Scientist: The target is a roadblock/LC7 domain-containing protein from an unclassified Salinibacterium, possibly just one domain of it: MTFADERFAPEIVTIGTAALERIRQSAGSLALALLLSDDGFEVTRTPAGGESDGRFASISSSVQALGEAVVAELSAGHGEAVIVQATQGFVVQMRVSDQPYVVAAHFRMGDNLGTALSLVRLATQEIGDALATLARQPSAAVAARYSAPIVPEAPVLQTTHSLYP

The starting design is a 79-residue minibinder: DGFAFARVRQEDPNTAIVELYARDKNGNVISISVYIRKSDSNFRTLLRRVKAAAGFFLRAFKPFLRKLGFGPDFPLKIQ

This is the structural model for those sequences.
């Protein structure tokens, strides 16, 4: 077992991994799911492993920012999700409410979009509930870990068709 | 050569979708759908707001497209 990045507190990595894994267990078409920070960095992913070039996280972060800007500009109430069509399936993205985290999940072709939306929504709710529970504890140590990360490297932005194989 | 559009459609009584689509001269395509739980059931009102926001969409969508390597000049249409 190799840990290359300790930028995020173990608690958010553990919470996020469990929530993302529930998506994978419920949807056989899931190619990749990740939890990313507002800064565009990957917190955790499922399935585990593989080299990350940051491309998916960077594109997903930009897509999320665009979708949230649309909702804000229209004063449209609740932005629920952002969906990106790919040549082999689709990506569902959703913010963990009132948190600096976004779930982004790539489902292969043939899955039901309504089901995918429901699974991603449940994952964001699980993460949000768990983070709210942590906030009720003396949280100074956790907040300190989040507020003083190792300086992150800038993500590399690449074309959409390379994002969606 | 290339084009882009934004349009609004009602997915179901409680959900509206703002779609942002672009295709460049090289055949690169992106479609981004923003799902919005409506606090307003009047589709015509949302469509009006989308049309009024055309400048915003150009300001936000075109730079995003350039980051992805899409070509420069996209006529944006509201549907």
């Amino acid at each position: 077992m190799t840990f290359a990045d300790e930028r995020f507190a173990p608690e958010i990595v553990t919470i996020g991994t469990a929530a993302l894994e529930r998506i994978r267990q419920s949807a056989g078409s899931l190619a990749l799911a990740l939890l990313l920070s507002d800064d565009g960095f990957e917190v955790t992913r499922t399935p585990a492993g593989g080299e990350s070039d940051g491309r998916f996280a960077s594109i997903s972060s930009s897509v999320q920012a665009l979708g949230e800007a649309v909702v804000a500009e229209l004063s449209a109430g609740h932005g629920e999700a952002v969906i990106v069509q790919a040549t082999q399936g689709f990506v569902v993205q959703m913010r963990v409410s009132d948190q600096p985290y976004v779930v982004a999940a790539h489902f292969r072709m043939g899955d039901n979009l309504g089901t995918a939306l429901s699974l991603v929504r449940l994952a964001t709710q699980e993460i949000g509930d768990a983070l709210a529970t942590l906030a009720r504890q003396p949280s100074a140590a956790v907040a300190a870990r989040y507020s003083a990360p190792i300086v992150p490297e800038a993500p590399v932005l690449q074309t959409t068709h390379s994002l969606y194989p | 050569d290339g084009f882009a559009f934004a349009r609004v459609r009602q997915e179901d009584p409680n959900t509206a979708i703002v779609e942002l689509y672009a295709r460049d001269k090289n055949g690169n395509v992106i479609s981004i759908s923003v799902y919005i739980r409506k606090s307003d059931s009047n589709f015509r009102t949302l469509l009006r707001r989308v049309k009024a926001a055309a400048g915003f969409f150009l300001r936000a969508f075109k730079p995003f497209l350039r980051k992805l390597g899409f070509g420069p000049d996209f006529p944006l249409k509201i549907q």

What does the site look like?

Colleague: The binder's third strand pairs with a target strand running from Glu80 to Gln85. Beside it, the binder's helix and sheet cover a target helix that presents hydrophobic Val63, Leu66, Val70 and Leu74, along with acidic Glu73. All structures and outcomes here are computed, and none has been checked by experiment.

Scientist: In the first trial, is there any binding benefit from p.Asn28Leu/p.Leu68His?

Colleague: None; it is predicted to be a large liability. Binder position 28, on the third strand, has no lasting contact either way. On the binder's helix, His68 trades leucine's contact with target Thr160 for packing against Ile59 and Ser62 and a hydrogen bond to Ser62. Meanwhile, the third strand gains packing on target Glu80 but loses contacts with Val84, Val70 and Leu117, which may outweigh the gains.

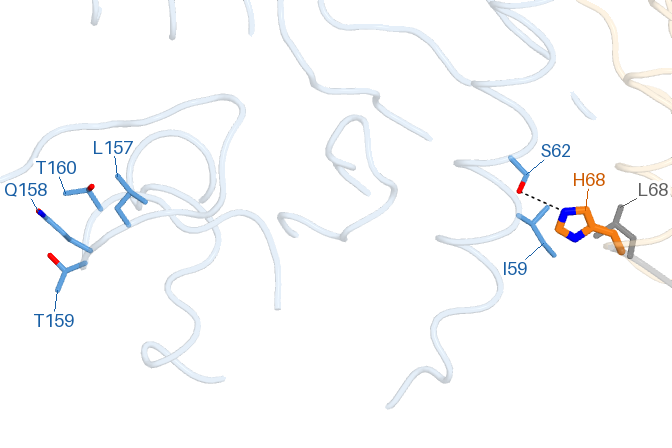
Binder p.Leu68His, with the old side chain in gray, the new in orange, and target residues including Ile59, Ser62 and Thr160 in blue. These views use one predicted model apiece and draw its polar contacts as dashes; a bond that most other predictions lack is treated as absent in the text.

Scientist: Would you keep the p.Ile32Phe/p.Arg49Tyr variant or drop it?

Colleague: Drop it; predicted binding suffers badly. Binder Ile32, on the third strand, only grazes the target around Val63, Leu66 and Val84, while helical Arg49 rests against target Leu74. The variant cannot be placed reliably, so its contacts are unknown. An aromatic ring may be too bulky at either position.

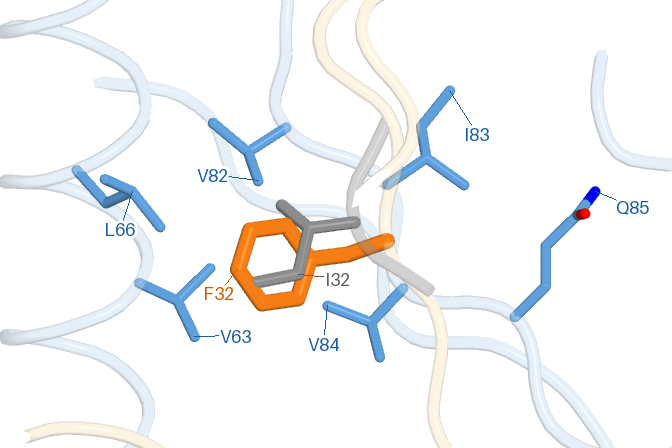
Binder p.Ile32Phe, with target Val63, Leu66 and Val82 through Gln85.

Scientist: Tell me if p.Asn28Glu/p.Ser31Phe compromises binding.

Colleague: Yes, severely, according to the prediction. Binder Asn28 has no regular partner, but Ser31 lies against target Gln85 and hydrogen-bonds to it, backbone to backbone. No convincing complex emerges afterward. Phenylalanine might crowd the strand pairing, though the new charge at 28 could also matter.

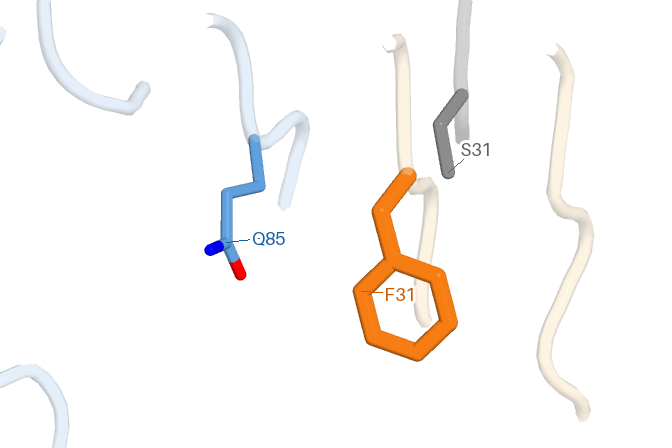
Binder p.Ser31Phe beside target Gln85.

Scientist: Describe the change in predicted affinity resulting from p.Tyr35Ser/p.Arg49Met.

Colleague: Predicted affinity falls steeply, and the bound arrangement becomes uncertain. Binder Tyr35, on the pairing strand, covers target Ala81, Ile83 and Leu117. Small, polar serine probably cannot cover that hydrophobic patch, but binder Arg49, which meets target Leu74, is replaced too.

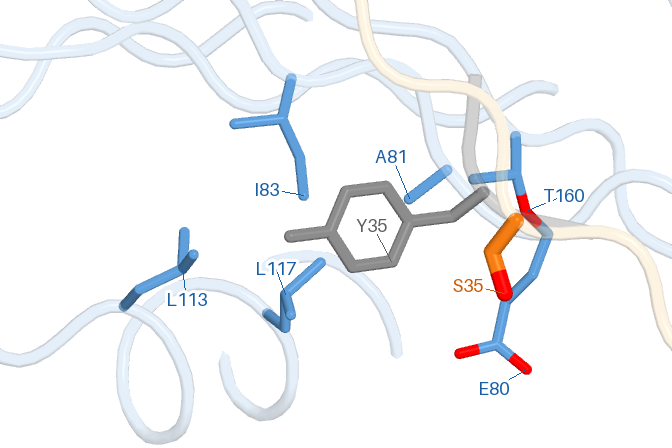
Binder p.Tyr35Ser, with target residues including Ala81, Ile83 and Leu117.

Scientist: Does p.Leu20His/p.Ala60Glu bring any benefit?

Colleague: No, the expected cost to binding is large. Binder Leu20, on the second strand, sits against target Leu66, and helical Ala60 just brushes it. There is no dependable structure for the variant, but putting polar or charged groups around a leucine plausibly strips them of water without offering hydrogen bonds in return.

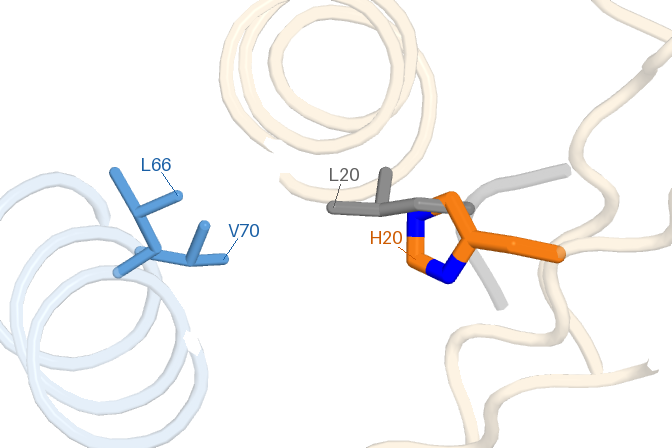
Binder p.Leu20His, with target Leu66 and Val70.

Scientist: Keep or drop p.Phe57Ile/p.Phe61Trp?

Colleague: Drop it; modelled binding weakens. On the binder's helix, Ile57 retains the contact with target Val70, and Trp61 extends from target Leu66 to Val63 and Val70. However, binder Leu20 loses target Leu66, binder Val34 loses target Val70, and binder Arg37 approaches the like-charged target Arg121. The larger ring may gain its contacts at its neighbours' expense.

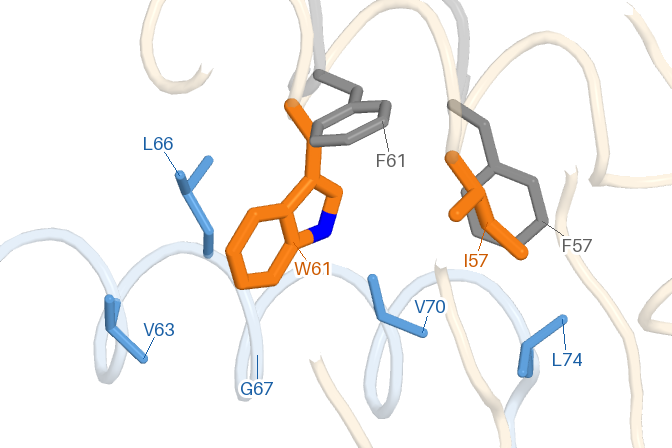
Binder p.Phe57Ile/p.Phe61Trp, with target residues including Val63, Leu66 and Val70.

Scientist: Does p.Ile36Thr/p.Leu68Phe compromise binding?

Colleague: Yes, predicted binding is weaker. Binder position 36, on the pairing strand, still meets target Ala76, though with a more polar side chain. Binder position 68 switches from target Thr160 to Ile59, and binder Phe61 comes off target Leu66. Poorer hydrophobic burial is a possible cause.

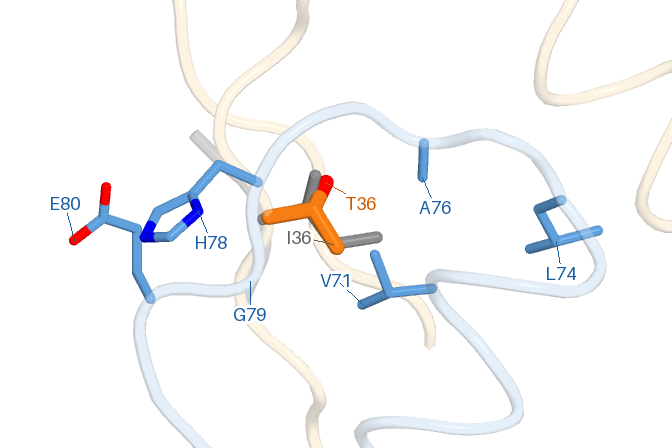
Binder p.Ile36Thr, with target residues including Val71, Leu74 and Ala76.

Scientist: What happens to predicted affinity with p.Leu46Ile/p.Phe70Asn?

Colleague: Predicted affinity drops sharply. On the binder's helix, Leu46 skims target Leu74, whereas Ile46 settles against target Ala76. Binder position 70, in a loop, has no persistent target contact before or after. The contacts don't explain this loss.

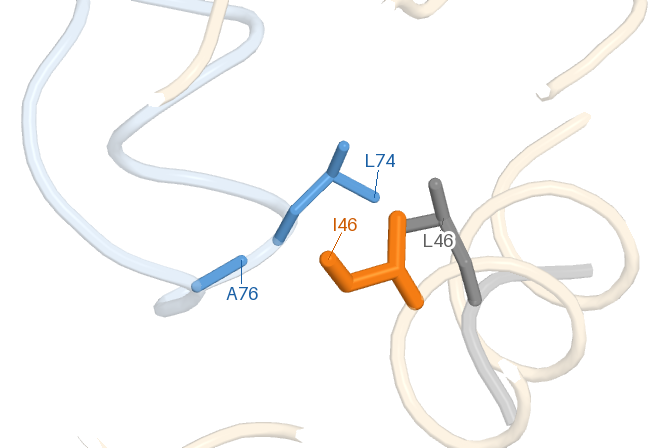
Binder p.Leu46Ile, with target Leu74 and Ala76.

Scientist: Any binding benefit from p.Arg49Asn/p.Phe64Asn?

Colleague: None; it is a major predicted liability, with no trustworthy placement on the target. Both positions are on the binder's helix, where Arg49 meets target Leu74 and Phe64 covers target Ser62, Val63 and Leu66. Short, polar asparagine probably replaces neither arginine's long carbon chain nor the ring.

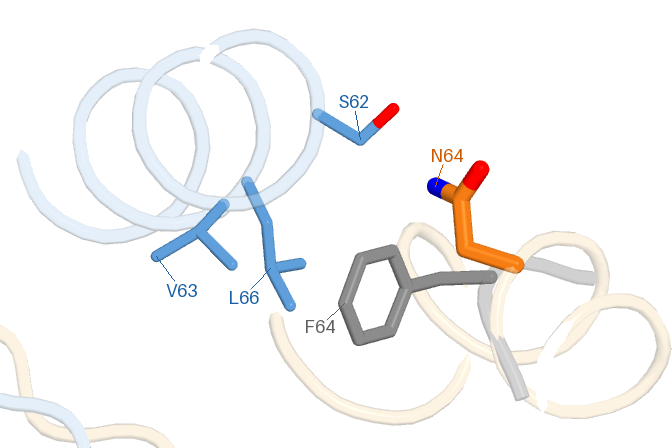
Binder p.Phe64Asn, with the variant overlaid on the earlier design's pose beside target Ser62, Val63 and Leu66.

Scientist: Would you keep or drop p.Ser39Glu/p.Phe57Leu?

Colleague: Keep it; predicted binding improves, and it replaces the starting sequence as the working design. In a binder loop, Glu39 lightly touches target Gly77 and His78, where serine had no stable contact. Binder Leu57 holds target Val70 and adds Glu73, and binder Val18 gains target Leu74, although binder Phe56 and Phe61 lose target Ala69 and Leu66, respectively. Leucine may fit the target helix more comfortably, but its effect isn't separated from the glutamate's.

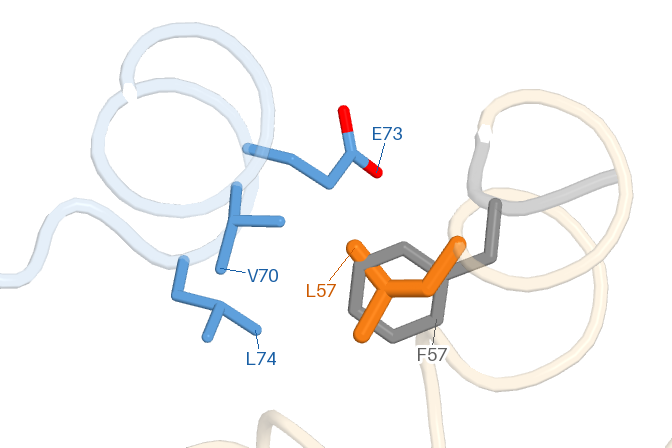
Binder p.Phe57Leu, with target Val70, Glu73 and Leu74.

Scientist: Tell me if p.Ser33Thr/p.Leu57Phe compromises binding.

Colleague: Yes, computed binding is much poorer than the working design's. Binder Thr33 preserves the backbone hydrogen bond to target Ile83, and binder Glu39 gains one to target Ala76. The restored Phe57 touches target Leu74 as well as Val70 and Glu73, while binder Val18 loses Leu74. That fits the idea that the ring competes with Val18, though threonine may contribute to the loss.

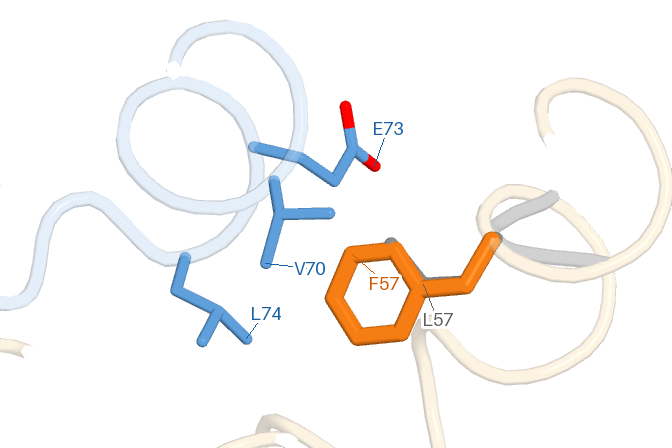
Binder p.Leu57Phe, with the old binder overlaid on the new pose beside target Val70, Glu73 and Leu74.

Scientist: How does predicted affinity respond to p.Ser33Trp/p.Ile36Val?

Colleague: Predicted affinity holds about steady, so the working design stays. Binder Trp33 keeps the backbone bond to target Ile83 and adds packing against Gln85 and Leu113. The shorter binder Val36 retains target Ala76 but no longer reaches Val71. A gain and a loss may cancel, or neither may matter much.

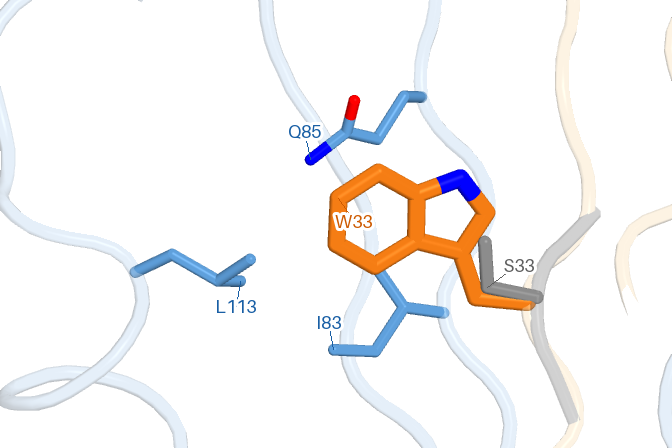
Binder p.Ser33Trp, with target Ile83, Gln85 and Leu113.

Scientist: Is there a benefit from p.Tyr35Ile/p.Phe56Arg?

Colleague: Yes, a predicted benefit, and both substitutions join the working design. Binder Ile35 preserves tyrosine's backbone bonds to target Glu80 and Ala81 and its coverage of Ala81, Ile83 and Leu117. On the binder's helix, Arg56 lies against target Glu73 as phenylalanine did, and its positive charge adds a salt bridge. Binder Ile36 loses target Val71. The charge pairing is a plausible source of the gain, but so is isoleucine's preference for strands.

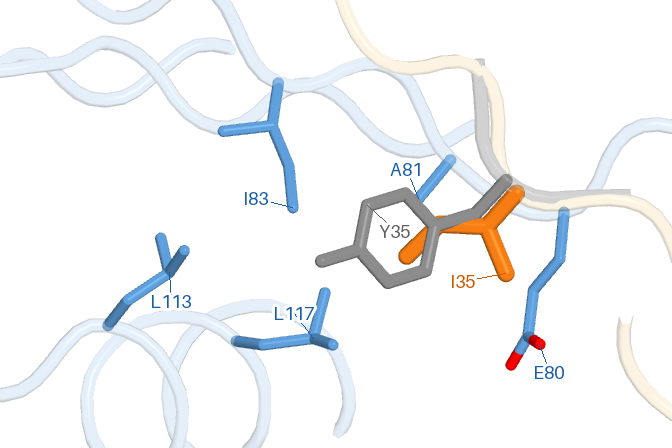
Binder p.Tyr35Ile, with target residues including Ala81, Ile83 and Leu117.

Scientist: Would you keep p.Ile35Asn/p.Arg56Ala or drop it?

Colleague: Drop it; binding is expected to suffer greatly. Binder Asn35 retains the backbone bonds but gives up the packing against target Ala81, Ile83 and Leu117. Binder Ala56 still touches target Glu73, without a salt bridge. This suggests that strand pairing cannot make up for losing both side-chain interactions.

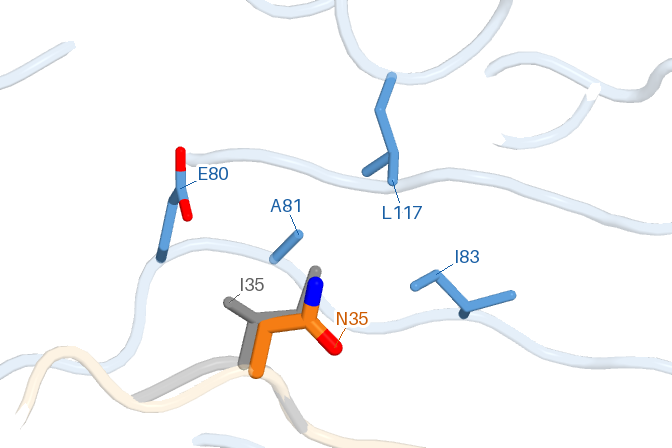
Binder p.Ile35Asn, with target Glu80, Ala81, Ile83 and Leu117.

Scientist: Is binding compromised by p.Arg37Tyr/p.Arg56Gly?

Colleague: Yes, heavily, in the prediction. On the pairing strand, binder Tyr37 keeps the backbone bond to target His78 but loses arginine's packing on His78 and Glu80 and its salt bridge to Glu80. Binder Gly56 lets go of target Glu73 and may also loosen its own helix. New contacts from binder Val34 to target Gly67 and binder Ile35 to target Glu80 apparently don't compensate.

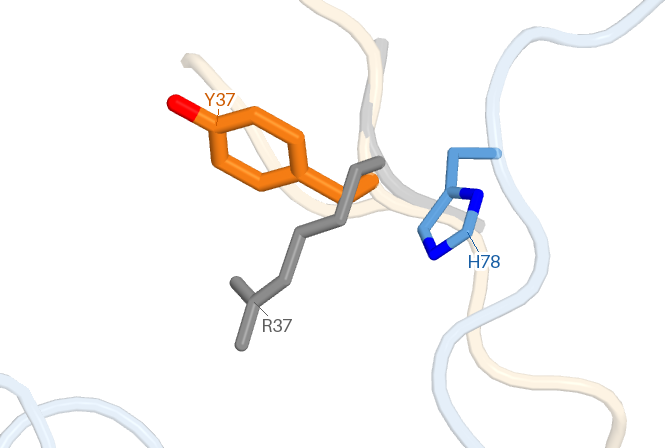
Binder p.Arg37Tyr, with the old binder overlaid on the new pose beside target His78.

Scientist: Describe what p.Ile35Leu/p.Phe61Ala does to predicted affinity.

Colleague: Predicted affinity falls. Binder Leu35 keeps the backbone bonds and target Ala81 and Leu117, but exchanges packing on Ile83 for Glu80. The binder shifts: its Ala61 sits against target Leu66, which the ring only grazed, and its Phe64 loses target Val63. Phe61 may support the binder's orientation, or the branching at 35 may matter.

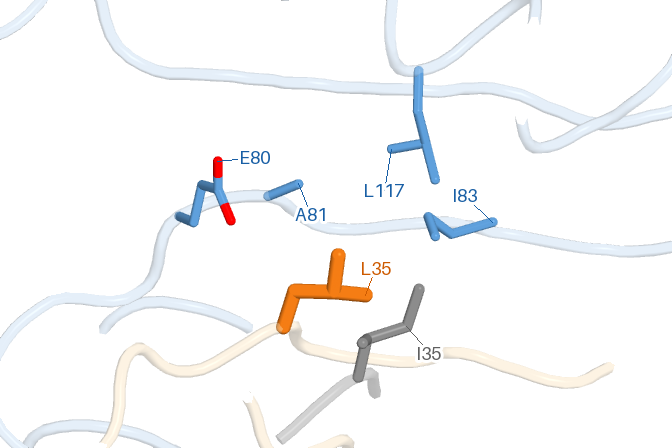
Binder p.Ile35Leu, with target Glu80, Ala81, Ile83 and Leu117.

Scientist: Any binding benefit from p.Ser33Ile/p.Arg37Tyr?

Colleague: None; modelled binding declines. Both backbone bonds survive, binder Ile33 adds packing against target Ile83 and Gln85, and binder Ile35 adds target Glu80. Binder Tyr37 rests on target His78 and removes the like-charge encounter with Arg121, but forfeits the Glu80 salt bridge. Both trials with Tyr37 lose that bridge and fare worse, which suggests it matters, though neither isolates it.

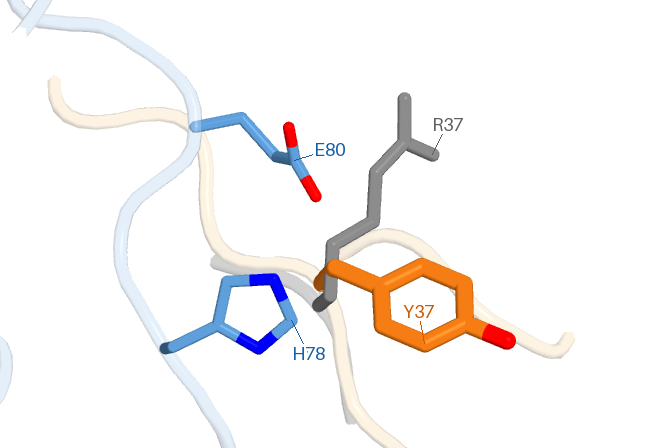
Binder p.Arg37Tyr, with the old binder overlaid on the new pose beside target His78 and Glu80.

Scientist: Which design comes out best overall?

Colleague: The one carrying p.Tyr35Ile/p.Ser39Glu/p.Phe56Arg/p.Phe57Leu. It is predicted to bind better than the start, with a confidently modelled interface: DGFAFARVRQEDPNTAIVELYARDKNGNVISISVIIRKEDSNFRTLLRRVKAAAGRLLRAFKPFLRKLGFGPDFPLKIQ

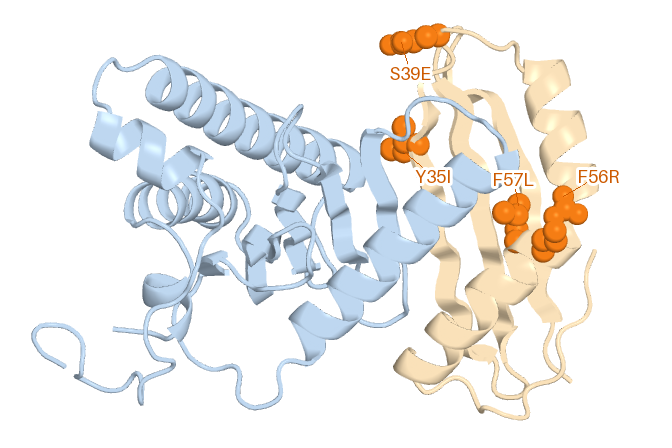
The whole final complex, with the target in pale blue, the binder in pale orange, and side chains that differ from the start as orange spheres.

Scientist: So what does this target want from a binder?

Colleague: The predictions favor a strand whose positions 31, 33, 35 and 37 make backbone bonds along the target from Gln85 to His78. Binder position 35 does best with a hydrophobic side chain covering target Ala81, Ile83 and Leu117, isoleucine in the best design. Arginines at binder positions 37 and 56 pair with target Glu80 and Glu73.

Against the target helix, they favor a hydrophobic binder face: Val18 and Leu57 over target Val70, Leu20 and Phe64 over target Leu66, and Leu46, Val50 and the long side chain of Arg49 around target Leu74.

They disfavor polar replacements at binder positions 20, 35 and 64, losing the salt bridges, and larger aromatic side chains at 31, 32, 57 or 61. Extra contacts alone don't ensure better predicted binding. Because the substitutions come in pairs, each single-position preference remains an inference.